The target was an archaeal gamma carbonic anhydrase family protein.

Target sequence: MQNMKPKIDPSCYIAPSAVIIGDVTLEKECSVFPNAVIRGDENTIEIGECSNIQDCCVIHTDKEHTVTIGKYVTLGHGAIVHGATIEDDCIIGMHATVLNGAKIGRGSIIGANALVTENMEVPENSLVLGIPGKVVKTNEKFREMARKNAEEYLDIARRYKKGIIQH

Starting minibinder sequence: SERMEEMREVIEKFEGNQEADLEVLLEILRAARRFLPPSSVLVQLLAMAVEDGDDSPEIVLSLARQLVQELAAKLAEEEAEEEEEQ

Co-folded model of the target and the binder:
């Protein structure tokens, strides 16, 4: 039986203008910033702890592909994730697009404006640049860089949730 | 403001120099460290590319372009905030 109503942990920050529809699960301390759209009306979307979905991001699926996003993942401003898997400690750069069936390995960084094509498998600790996206470098330090970035956004989200930063 | 003018100058210098000139890269890094969050990933990526010296010019230039785009976004955000305060 499919759950068509979002399950959002009470600790999450959800901007008033964000739109979250359908079979969506947000784990502890996720943040969804203004005008982001997370639409789980064709398949499931799961987002792990402490991940941030920045301004104007779009997350959607189709009937054949789910979205699974791990812990401490950053989706940069205006990023699009459609039917893909993003493992822990990744950064999806602003305005980047990740297409159906792609799998982004732990600790990876997708550059701004990059296109991760359908079914592309990005190894862990990879930097992907360009259109179409290519793995241009691997480095184990990327995971820590991504984690610290997510922790900065976690702090920002907590300030919004406490009312210190107001809409 | 002086901070906005400094960001603008670095952006324009990069746009006028379309090569991976070390001096320009260092100026971009210096400006980014002053005006962007301390944990900026692009600062760290470009700094690594410059330090290692074995990335292709294409990769270095791509990272520099992205970092300059981040500086430009920061500048635009500050310009918008000043307009709203007026």

All structures and effects on binding described here were computed, reflecting a prediction model's judgment of each interface rather than any measurement.

The first design made three replacements in the binder, Met4Val + Pro38Gly + Ser62Thr. Met4 had no steady contact with the target, Pro38 grazed the target's Glu152, and Ser62 only brushed its Leu129. The calculation favored this design, and it became the parent. Thr62 now packed against Leu129, and the binder's Leu45 added a contact with the target's Leu127. Val4 and Gly38 made no lasting contacts, and the binder's Ser39 stopped packing on Glu152. Threonine's extra methyl group plausibly suited the nonpolar leucine surface, although its share of the gain was not isolated.

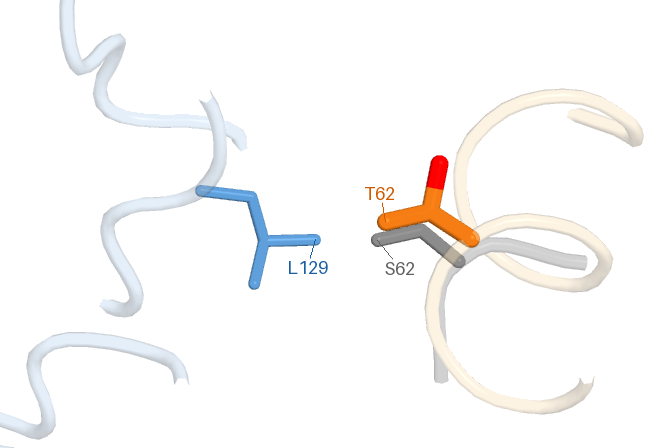
Ser62Thr beside the target's Leu129, with the old side chain in gray, the new one in orange and target residues in blue. The close-ups each come from a single predicted structure, whose polar contacts are dashed; the description keeps to bonds found in a majority of the models.

Next came Val41Ile + Leu45Met + Gln66Lys. Val41 had rested on the target's Ile91 and Asn149, Leu45 on its Ile109, Leu127, Phe142 and Met145, and Gln66 had hydrogen-bonded to the backbone of its Ala112. The modelled interaction got much weaker, and the parent was kept. No reliable pose emerged. Both replacements in the binder's third helix preserved nonpolar character, so this patch may have demanded a particular shape, but the new charge at position 66 could also have been responsible.

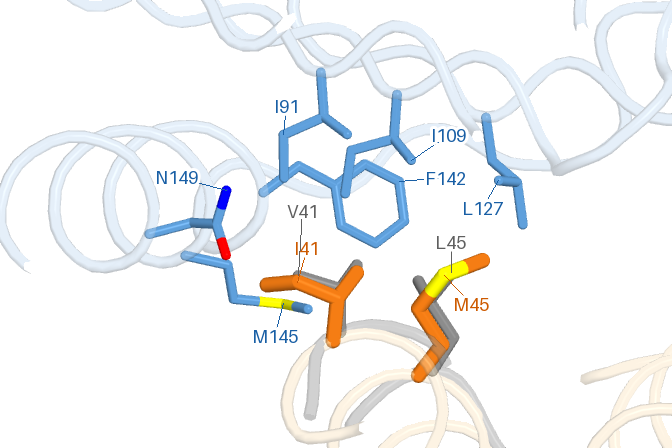
Leu45Met and Val41Ile with the target's Ile91, Ile109, Leu127, Phe142, Met145 and Asn149.

In Ile59Val + Glu83Ala, the isoleucine had packed on the target's Val136, while the glutamate had no regular partner on the target. The score was essentially unchanged, so neither replacement was retained. Val59 still reached Val136 and Ala83 made no contact, suggesting that the smaller branched side chain was enough at position 59.

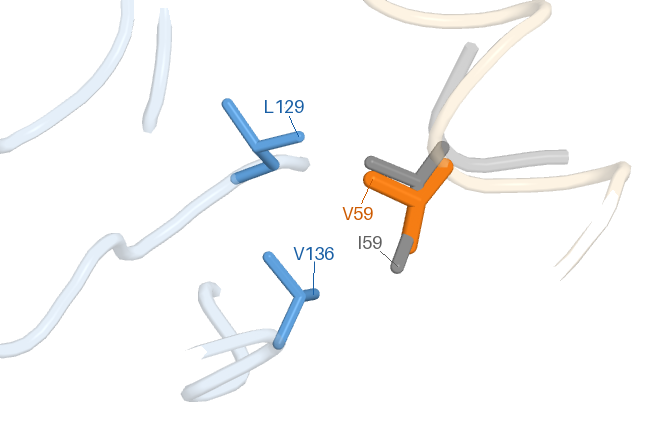
Ile59Val near the target's Leu129 and Val136.

Val4Ile + Gln66Asn + Leu75Ala changed two residues without steady target contacts, along with the glutamine that bonded to the backbone of the target's Ala112. The calculation had no real preference, and the parent stayed. The shorter Asn66 only skimmed Ala112, and the other two positions remained out of contact. The hydrogen bond therefore appeared dispensable.

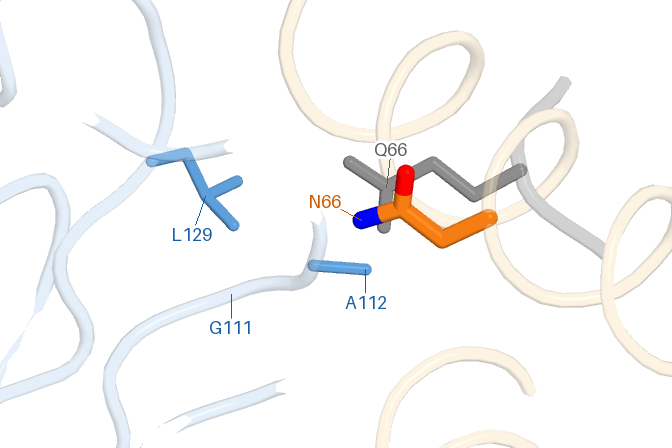
Gln66Asn with the target's Gly111, Ala112 and Leu129.

The following design was Leu63Met + Gln66Phe. Leu63 had lain against the target's Leu129, and Gln66 supplied the same backbone hydrogen bond. This pair was inferior by the score and was set aside. Met63 gave up Leu129 for a glancing contact with the target's Leu127, while Phe66 packed on Ala112 without a hydrogen bond. Since losing that bond had just been tolerated, the lost leucine packing or the bulk of the ring seemed likelier causes.

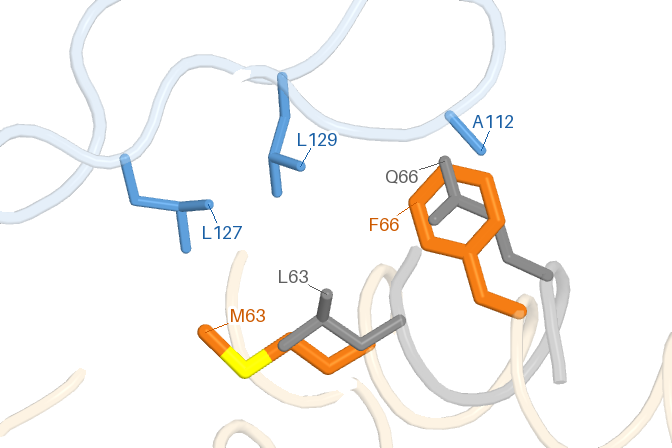
Gln66Phe and Leu63Met with the target's Ala112, Leu127 and Leu129.

Leu45Pro + Asp55Tyr + Ile59Leu altered three contact points. Leu45 had sat in its nonpolar patch, Asp55 had packed and formed a salt bridge with the target's Lys137, and Ile59 had touched its Val136. The calculation strongly disfavored the design, leaving the parent in place. The binder could not be positioned with confidence. Proline lacks a backbone amide hydrogen and may have distorted the third helix, while tyrosine removed the charge that had paired with Lys137.

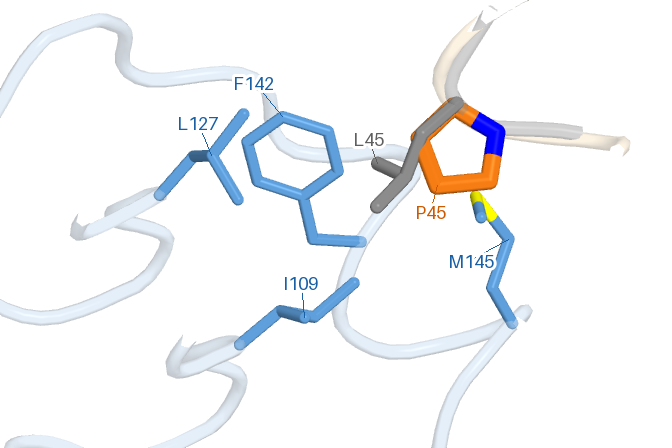
Leu45Pro, overlaid on the parent's pose, with the target's Ile109, Leu127, Phe142 and Met145.

Met48Val + Asp52Thr + Thr62Lys followed. In the parent, Met48 packed on the target's Asn139 and Phe142, Asp52 made a second salt bridge to its Lys137, and Thr62 met its Leu129. The result was far inferior by the score and was dropped. With no dependable pose, the cause remained open. Valine may have been too short to reach Phe142, threonine could not keep the salt bridge, and lysine brought a charge to a nonpolar contact.

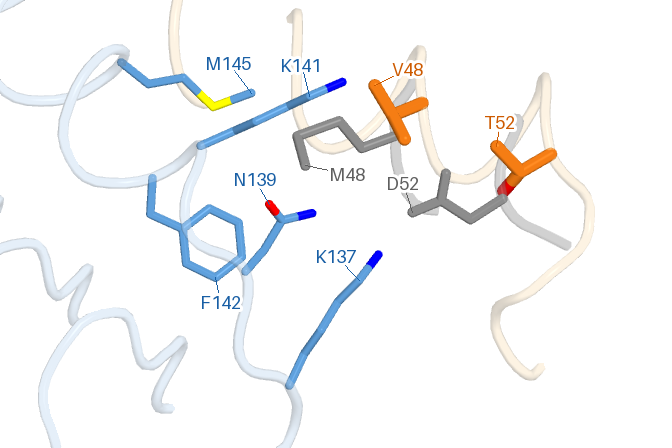
Met48Val and Asp52Thr with the target's Lys137, Asn139, Lys141, Phe142 and Met145.

Leu45Glu + Asp52Glu + Leu63Met replaced the leucine on the target's Ile109, Leu127, Phe142 and Met145, an aspartate paired with its Lys137, and the leucine on its Leu129. Here the modelled interaction weakened sharply, and the parent stood. The prediction gave no trustworthy arrangement of the chains. Burying a carboxylate among nonpolar side chains is costly, which made Glu45 the leading suspect, though Met63 had also appeared in an earlier disfavored design.

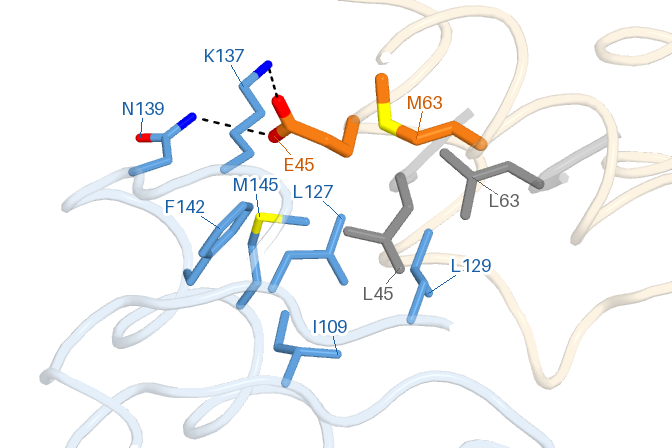
Leu45Glu and Leu63Met with target residues including Ile109, Leu127, Leu129, Phe142 and Met145.

Ile59Val + Gln66Asn + Ala73Met combined three replacements in the fourth helix. Ile59 had contacted the target's Val136, Gln66 had bonded to its Ala112, and Ala73 had no steady contact. The modelled interaction got stronger, making this the new parent. Val59 kept Val136, Asn66 packed on Ala112, and Met73 reached the target's Met94. The binder's Ser39 and Gln69 gained hydrogen bonds to the target's Glu152 and Asn113, respectively, while Asp52 lost its salt bridge. Because the first two replacements had appeared in neutral designs, the long, nonpolar Met73 was a plausible contributor, but it was never tested alone.

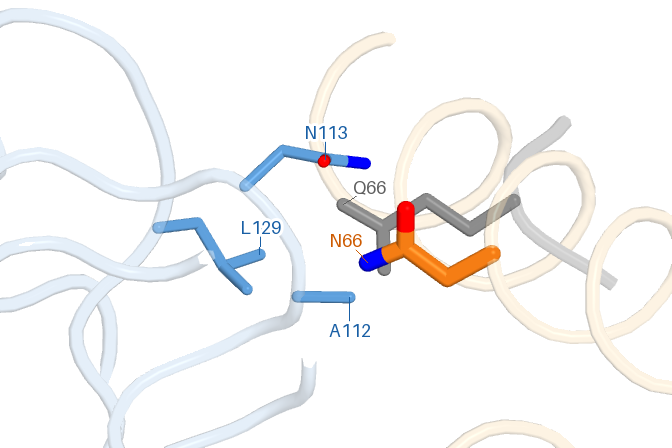
Gln66Asn with the target's Ala112, Asn113 and Leu129.

The next design was Val41Glu + Gln44Glu + Leu45Arg. Val41 had covered the target's Ile91 and Asn149, Gln44 had leaned on its Met145, and Leu45 had occupied the adjoining nonpolar patch. This combination was heavily disfavored by the calculation and went no further. No convincing pose was found, probably because three charged side chains now faced a largely hydrophobic surface.

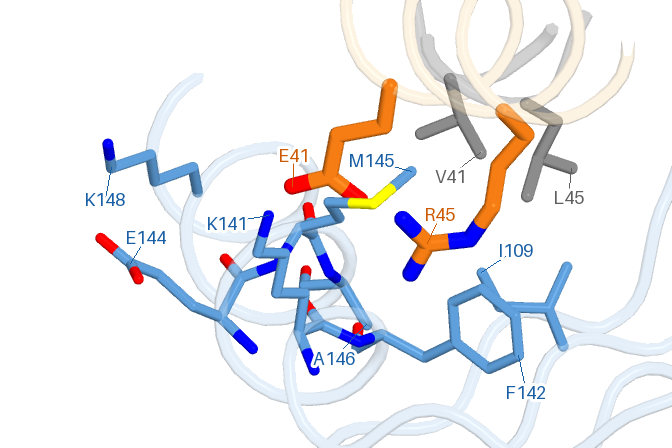
Leu45Arg and Val41Glu, overlaid on the parent's pose, with target residues including Ile109, Phe142, Glu144, Met145 and Lys148.

Val41Leu + Leu63Tyr enlarged the residue on the target's Ile91 and Asn149 and the one on its Leu129. By the score it was much inferior, so the parent remained. The binder's placement was again uncertain. Either larger side chain might have crowded a close fit, and the pair did not reveal which mattered.

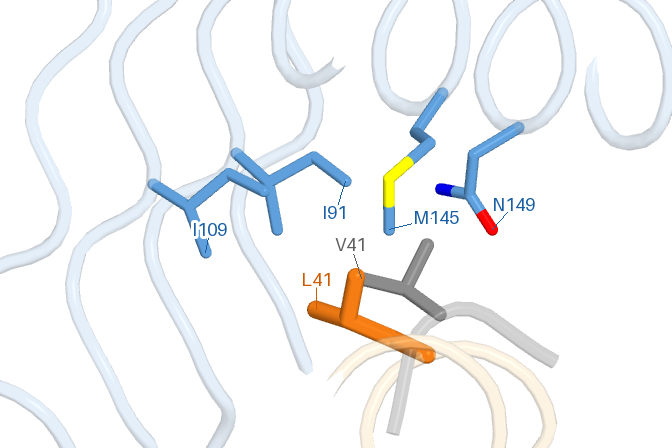
Val41Leu with the target's Ile91, Ile109, Met145 and Asn149.

Leu26Lys + Met48Val + Asn66Gln came next. Leu26 had no steady target contact, Met48 now lay on the target's Phe142 and Met145, and Asn66 packed on its Ala112. The modelled interaction became far weaker, and the design was discarded. Val48 merely brushed the target's Lys137 and Asn139, and Lys26 made no contact. Gln66 regained its backbone hydrogen bond and Asp52 its salt bridge, but Gln69 lost its bond to Asn113 and Met73 left Met94. The restored polar contacts apparently could not offset these losses, and Lys26 may also have unsettled the binder's own fold.

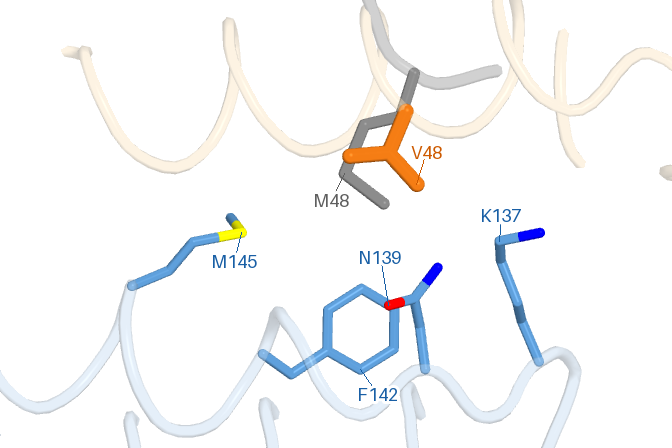
Met48Val with the target's Lys137, Asn139, Phe142 and Met145.

In Leu63Ile + Gln69Ser, the leucine had packed on the target's Leu129 and the glutamine had hydrogen-bonded to its Asn113. The calculation disfavored this pair by a wide margin, and the parent was unchanged. Ile63 only grazed the target's Leu127 and Leu129, and Ser69 had no lasting contact. Isoleucine branches closer to the backbone and serine is much shorter than glutamine, so both may have fallen short of their partners.

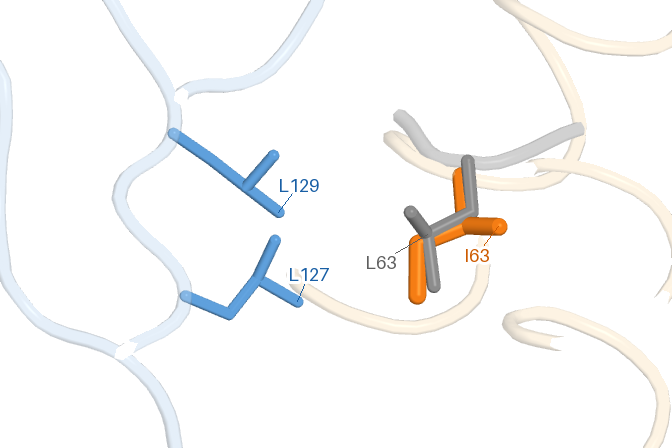
Leu63Ile beside the target's Leu127 and Leu129.

Leu42Pro + Asp54Lys replaced a third-helix leucine with no steady target contact and a loop aspartate that lightly touched the target's Lys137. This design was superior by the score and became the parent. Neither new residue contacted the target consistently, so the contacts did not explain the gain. Proline is generally better tolerated near the start of a helix, as here, than farther along it.

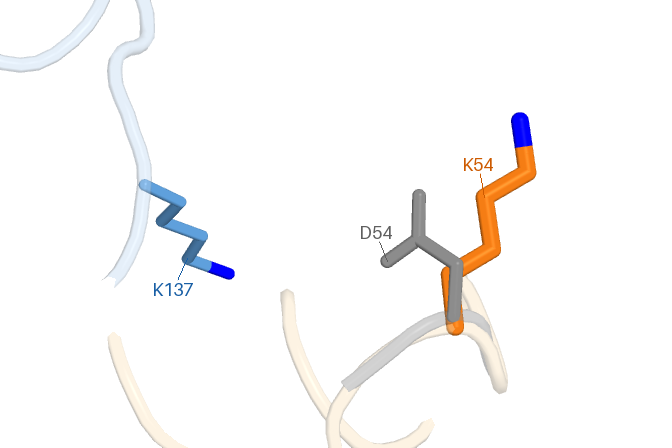
Asp54Lys near the target's Lys137.

Val24Leu + Leu61Lys + Glu85Ala changed three residues that had no regular contact with the target. The modelled interaction held about level, and the parent was retained. The new side chains also stayed clear of the target, which probably accounted for the lack of effect.

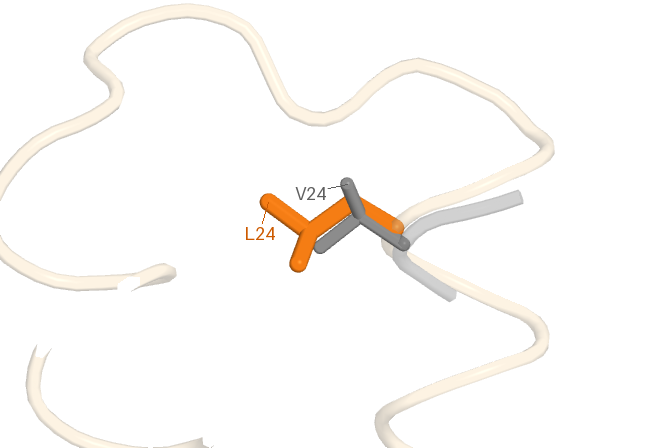
Val24Leu, with no target residue close enough to be drawn.

The best design overall was the parent produced by Leu42Pro + Asp54Lys, which also carried Met4Val + Pro38Gly + Ser62Thr and Ile59Val + Gln66Asn + Ala73Met. It was far superior to the start by the score, and its interface was predicted with confidence.

Final sequence: SERVEEMREVIEKFEGNQEADLEVLLEILRAARRFLPGSSVPVQLLAMAVEDGKDSPEVVLTLARNLVQELAMKLAEEEAEEEEEQ

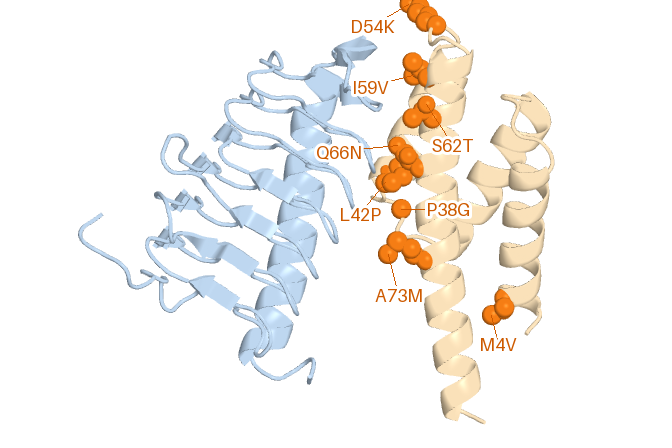
The final complex, with the target in pale blue, the binder in pale orange and side chains that differ from the start as orange spheres.

For this target, the predictions favored closely fitted nonpolar side chains on two binder helices. On the third helix, these were Leu45 against the target's Ile109, Leu127, Phe142 and Met145, a compact Val41 against its Ile91 and Asn149, and a long Met48 reaching its Phe142. On the fourth, Thr62 and Leu63 covered the target's Leu129, valine or isoleucine at position 59 met its Val136, and Met73 extended to its Met94.

Polar binder residues completed the favored interface: Ser39 hydrogen-bonded to the target's Glu152, Gln44 rested on its Met145, an acidic Asp55 paired with its Lys137, Asn66 packed on its Ala112, and Gln69 bonded to its Asn113 while packing on Met94. The salt bridge from the binder's Asp52 and the backbone bond from position 66 appeared optional.

The predictions argued against charges at binder positions 41, 45 and 62, proline at 45, shorter side chains at 48 or 69, and an aromatic ring at 66. Even conservative replacements at 41, 45 and 63 appeared only in disfavored designs. Each was accompanied by other replacements, so the evidence supported preserving these shapes together more firmly than any rule for a single position.